Q: What is the starting design, and how does it sit?

A: It is a nanobody against a transposase from Hyphomicrobiales, possibly a single domain of it.

Target: MGTLRRDNPPSSDAAILLKDAARIAGRSVTWIRDHRQFGPLVPTEINGRQAITAESLYALLREKRKRPSIYLAVDNTK

Starting nanobody: EVQLVESGGGLVQAGESLRLSCAASGSLSDFTLIGWYRQPPGKQREGVAAITSAGIPRYAESVKGRFAISKANAKNTVYLQMNSLRPEDTAVYYCKVYDFYGEYWGQGTQVTVSS

Modelled complex:
Amino acid sequence: MGTLRRDNPPSSDAAILLKDAARIAGRSVTWIRDHRQFGPLVPTEINGRQAITAESLYALLREKRKRPSIYLAVDNTK
Amino acid sequence: EVQLVESGGGLVQAGESLRLSCAASGSLSDFTLIGWYRQPPGKQREGVAAITSAGIPRYAESVKGRFAISKANAKNTVYLQMNSLRPEDTAVYYCKVYDFYGEYWGQGTQVTVSS
Repeated sequence: MGTLRRDNPPSSDAAILLKDAARIAGRSVTWIRDHRQFGPLVPTEINGRQAITAESLYALLREKRKRPSIYLAVDNTK
Repeated sequence: EVQLVESGGGLVQAGESLRLSCAASGSLSDFTLIGWYRQPPGKQREGVAAITSAGIPRYAESVKGRFAISKANAKNTVYLQMNSLRPEDTAVYYCKVYDFYGEYWGQGTQVTVSS
């Protein structure tokens, strides 16, 4: 019986609380909140608490790797 | 470094329009979000409108349908068209840029809307 259901798990839509997103991104909660309000982070909720989708956070982090800040690389002069 | 210069503020009557400009000097290629914030008299600063690096505009609920943000990439300039102004839109308006690592603010421009 070919009833294998490929439920796309919501891992790409998985929710991340603002505090956890800030820790993952290495930024402040305020940075995360502003990018949630105006993009590109996509708002969602976990049990009524403000969150963003994992997909939107990791898409933004991939953009960082494409354009690393040379000023941070220079400032790391040890 | 990025320097931001706002212009276009002033005194207008309710119902009139103003257009704010924010000219960036220096490199703006690494921004994640650029937009406008305002601080009404005696109140906390609040977000008004912003554009992501993909060019997607977003608005605070209080200004949807009245304000329009746009970006002229070739000029390194962001505009805020403010229509149907109300006295509650009175504030110092700031241009703000986020990149991934920090934020930059302009000096602010006063918008005063009299009834």

Numbering is sequential along each chain, not by an antibody scheme. All structures and binding effects here are computed, not measured in a laboratory.

The binder's T32, L33, Y37, A50, R58, K96 and Y98 surround a target helix carrying W31, D34, H35 and F38. Further along CDR3, F100 and Y101 reach the target's K64. Each variant is compared with the template, the best design so far.

Q: If we make Y98N in CDR3, do we lose affinity?

A: No, we are predicted to gain it. Asparagine gives up tyrosine's contacts with target D34 but still rests against W31 and H35. Binder Y37 now meets target F38, and binder F100 meets target E63, so a smaller residue may let its neighbours settle closer. This becomes the template.

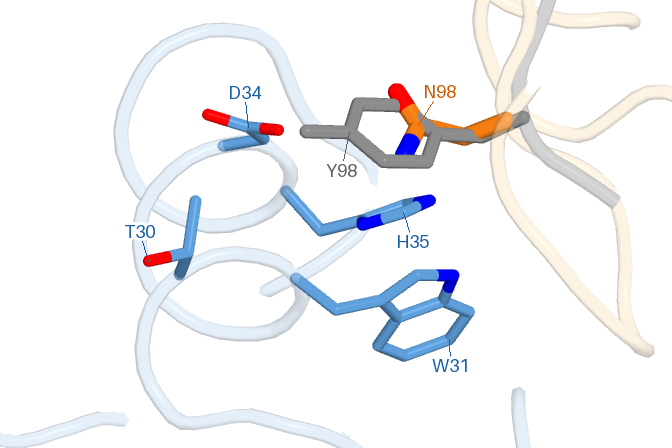
Y98N beside target W31, D34 and H35, with the old side chain gray, the new one orange and target residues blue. Throughout, dashed lines are the polar contacts of just the one model drawn; only those that persist from model to model count as bonds in the text.

Q: Should R58M in CDR2 be considered a gain-of-binding variant?

A: No, predicted binding falls sharply. Arginine lies against target F38, whereas the methionine variant has no reliable placement, leaving the cause unclear. R58 stays.

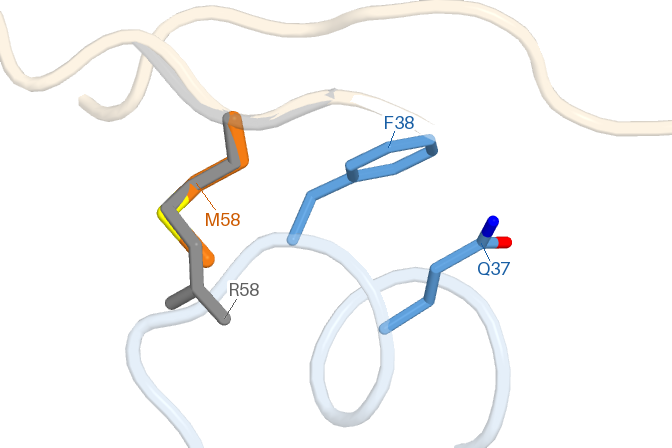
R58M overlaid on the template's pose near target Q37 and F38.

Q: Would Y101N in CDR3 hurt how this binder sticks?

A: No, the prediction shows no real effect. In this template tyrosine only grazes target R27 and K64, and asparagine grazes R27, so there seems little to lose. Y101 stays.

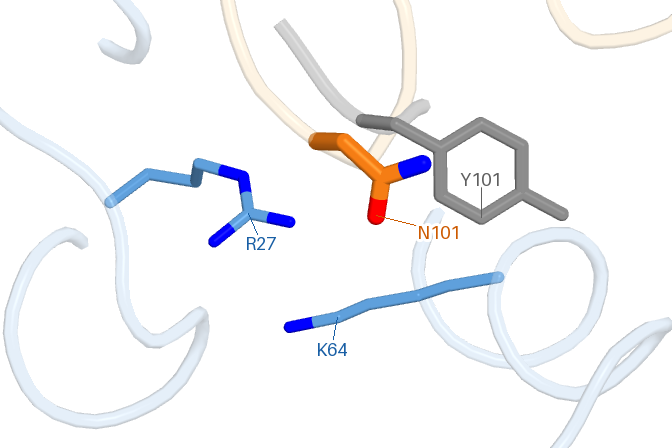
Y101N with target R27 and K64.

Q: Would E103L in CDR3 bind better or worse than the template?

A: Worse, as modelled. Glutamate forms a salt bridge with target R27 and leans on W31. Leucine cannot pair with a charge, and the variant finds no dependable pose. It is dropped.

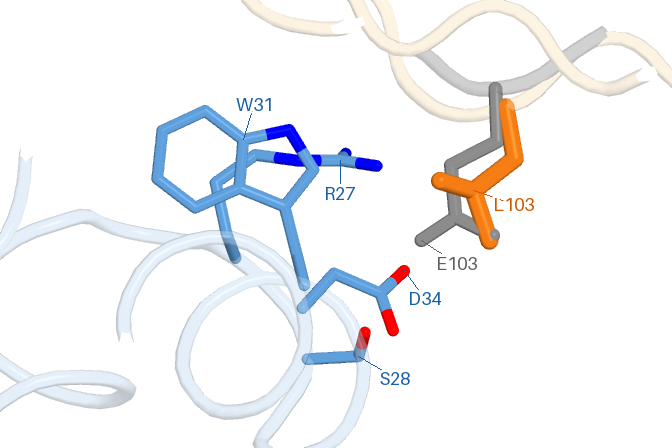
E103L overlaid on the template's pose near target R27, S28 and W31.

Q: If we swap in D99M in CDR3, does the binder hold on any differently?

A: Yes, it is predicted to hold on better. Both residues hydrogen-bond to target W31 through the backbone. Elsewhere, binder G47 gains a backbone hydrogen bond to target Q37 and binder N98 bonds to target D34, while contacts with target G39 and E63 disappear. The benefit may be indirect, through the loop's shape. This becomes the template.

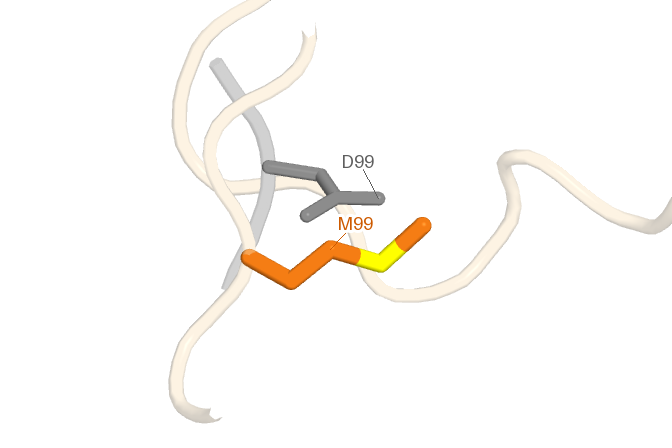
D99M, with no target residue close enough to be drawn.

Q: Assume D30N were introduced in CDR1. Is binding predicted to drop?

A: No, it is predicted to stay level. Aspartate has no steady partner here, and asparagine merely brushes target R67. D30 stays.

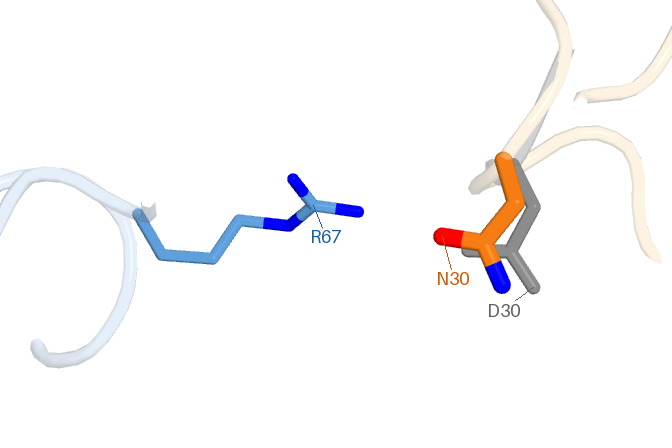
D30N near target R67.

Q: If we make E103L on this template, do we lose affinity?

A: Yes, predicted affinity falls. Here glutamate hydrogen-bonds to target S28 and touches W31, while leucine makes no lasting contact. Binder F100 picks up target W31 and L61, but the bond to target Q37 goes. E103 stays.

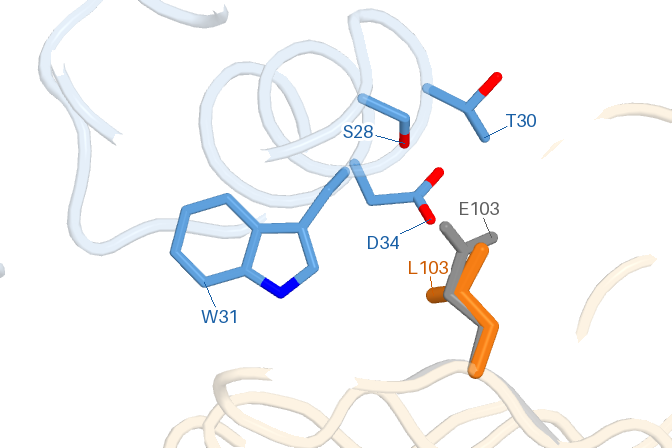
E103L with target S28, T30 and W31.

Q: Should E103R be considered a gain-of-binding variant?

A: No, it is predicted to lose a great deal. Arginine only skims target S28, T30 and W31, the binder shifts, and binder N98 leaves target W31. A positive charge probably sits badly near target R27. The template is unchanged.

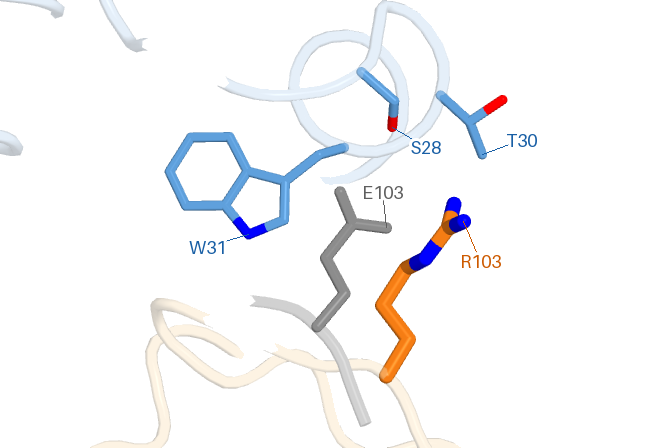
E103R with target S28, T30 and W31.

Q: Would N98H hurt how this binder sticks?

A: Yes, it is predicted to hurt. Histidine keeps asparagine's contacts with target W31, D34 and H35, but binder E103 loses target S28 and W31, and the bond to target Q37 breaks. Like tyrosine, this ring may be too bulky for its neighbours to sit well. N98 stays.

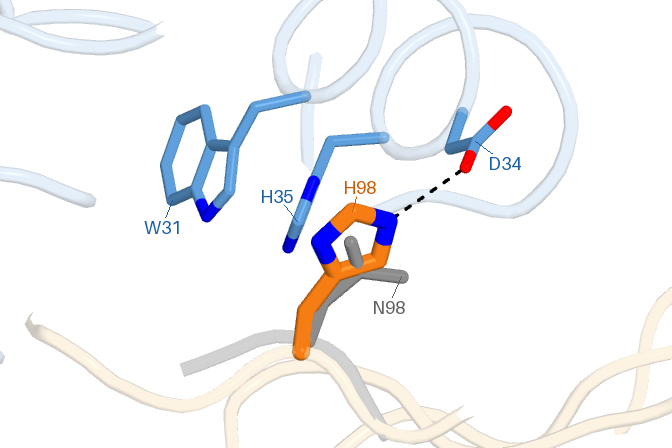
N98H with target W31, D34 and H35.

Q: Would Y59F in CDR2 bind better or worse than the template?

A: Neither; the predictions are about the same. Both rings scarcely reach target F38, so the hydroxyl appears to add little. Y59 stays.

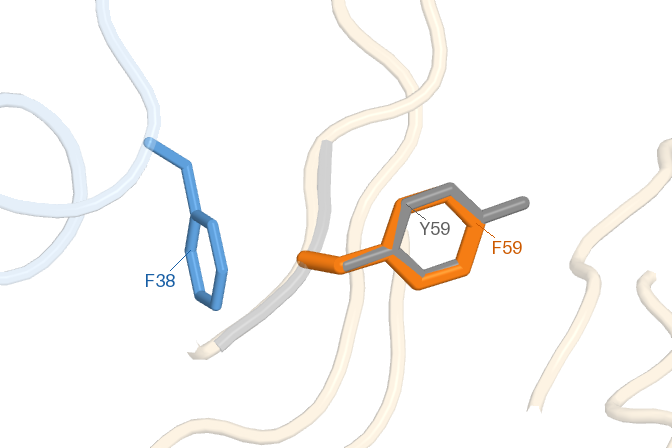
Y59F near target F38.

Q: If we swap in K96N in CDR3, does the binder hold on any differently?

A: Yes, its predicted hold is far weaker. Lysine forms a salt bridge with target D34. Asparagine is shorter and neutral, and the variant has no convincing pose, suggesting that this charge pair anchors the binder. K96 stays.

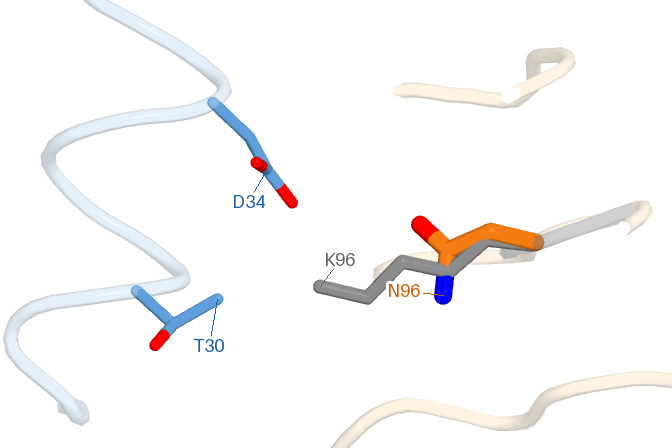
K96N overlaid on the template's pose near target T30 and D34.

Q: Assume E103I were introduced. Is binding predicted to drop?

A: Yes, it is predicted to drop. Isoleucine still touches target W31 but cannot hydrogen-bond to S28, and the pose moves. Alongside leucine and arginine, this suggests the site prefers an acidic hydrogen-bond acceptor. E103 stays.

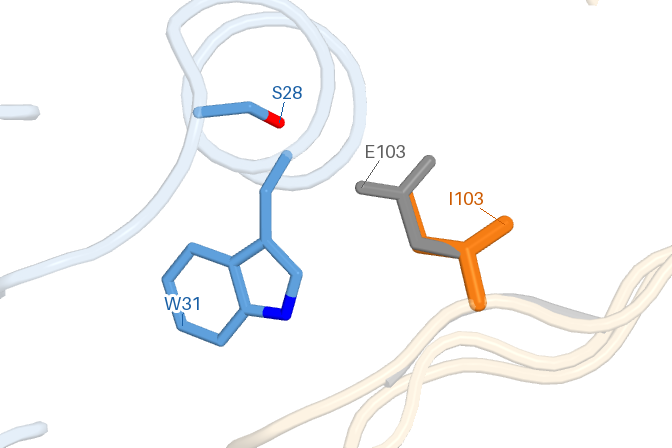
E103I with target S28 and W31.

Q: If we make T32V in CDR1, do we lose affinity?

A: Yes, predicted affinity falls steeply. Threonine rests on target H35 and hydrogen-bonds to it. Valine has nearly the same shape without the hydroxyl, yet yields no trustworthy pose, which points to that bond mattering. T32 stays.

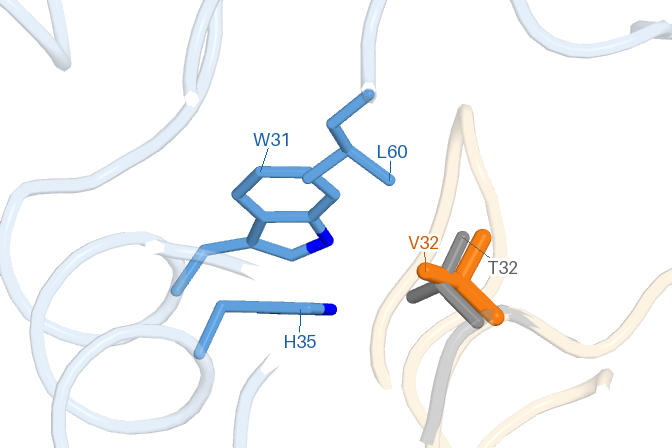
T32V overlaid on the template's pose near target W31, H35 and L60.

Q: Should T32P be considered a gain-of-binding variant?

A: No, the computed loss is large, again with no reliable placement. Proline also lacks a hydroxyl for target H35, and it may constrain the loop's backbone too. It is dropped.

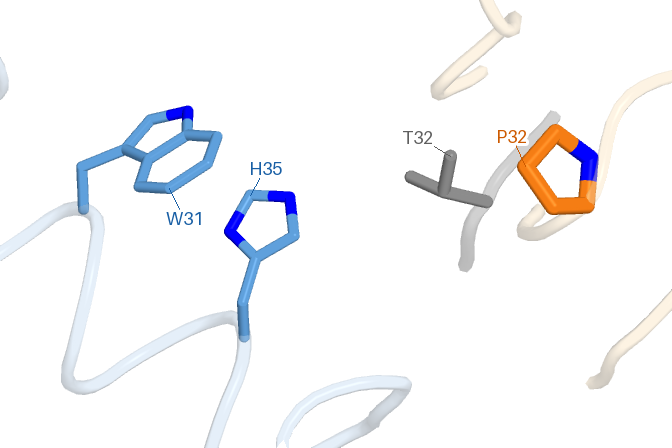
T32P with target W31 and H35.

Q: Would A50W in CDR2 hurt how this binder sticks?

A: Yes, it is expected to hurt. Tryptophan keeps alanine's contact with target F38 and adds D34, but binder Y37 loses target F38 and binder G47 loses target Q37. The large ring probably crowds a snug spot. A50 stays.

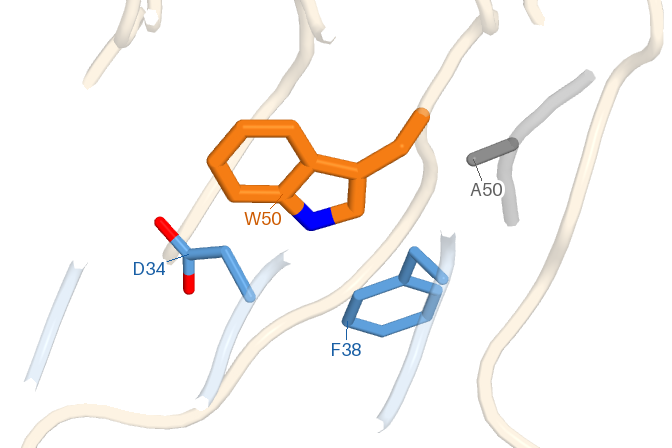
A50W with target D34 and F38.

Q: Would F100Y in CDR3 bind better or worse than the template?

A: Better, by prediction. Phenylalanine touches target L60 and K64, with a backbone hydrogen bond to R27. Tyrosine instead lies against target E63, K64 and R67, charged surroundings that plausibly suit its hydroxyl. Binder D30 gains a salt bridge with target R67, and binder Y101 bonds to the backbone of target K64. This becomes the template.

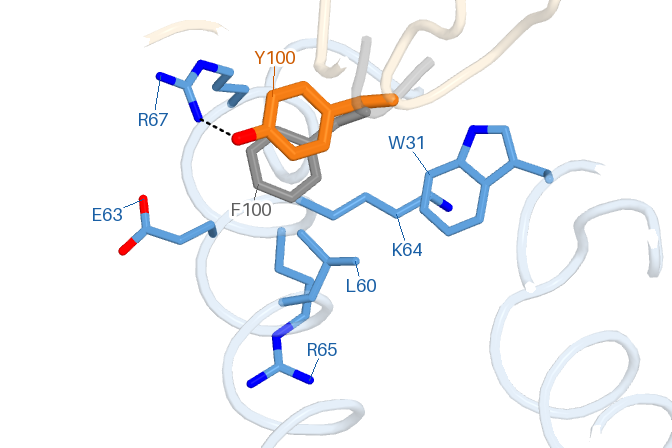
F100Y with target L60, E63, K64 and R67.

Q: If we swap in R58M now, does the binder hold on any differently?

A: Not really; predicted binding is about the same. Methionine loses arginine's hydrogen bond to the backbone of target F38 but still lies against that residue. The contacts do not explain why this substitution was so costly earlier; perhaps the rest of the interface now compensates. R58 stays.

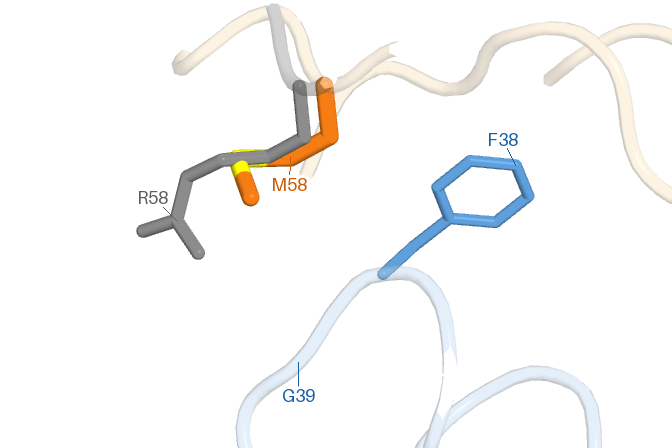
R58M with target F38 and G39.

Q: Which design is best overall?

A: The one carrying Y98N, D99M and F100Y. It is predicted to bind far better than the start, with moderate confidence in the modelled interface.

Final nanobody: EVQLVESGGGLVQAGESLRLSCAASGSLSDFTLIGWYRQPPGKQREGVAAITSAGIPRYAESVKGRFAISKANAKNTVYLQMNSLRPEDTAVYYCKVNMYYGEYWGQGTQVTVSS

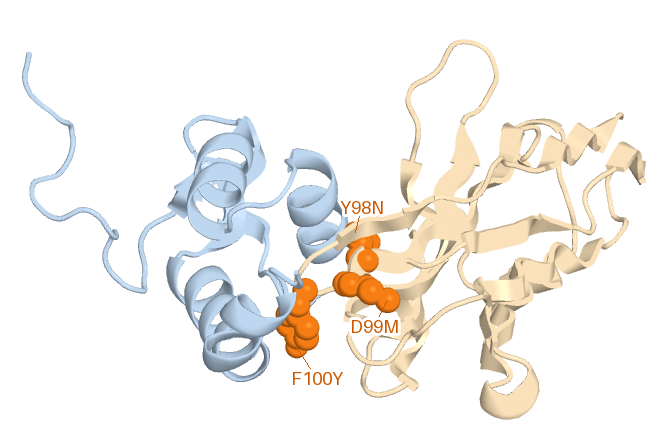
The final complex, with the target pale blue, the binder pale orange and side chains that differ from the start as orange spheres.

Q: What does this target want from a binder?

A: The predictions favor polar anchors around the target's W31 to F38 helix: a positive K96 for target D34, a hydroxyl on T32 for target H35, and an acidic E103 for target R27 and S28. They favor compact side chains at binder positions 50 and 98, beside target F38 and H35. Binder L33 and Y37 also line this helix, though neither is varied. Methionine is preferred to aspartate at binder position 99, and tyrosine to phenylalanine at 100, facing target E63, K64 and R67.

They argue against removing those anchors, placing hydrophobic or positive residues at binder position 103, or putting rings at 50 or 98. Tolerance depends on the template: R58M is costly in one and neutral in another, and binder D30 and Y101 gain bonds only after their neutral substitutions, so they may no longer be free to change.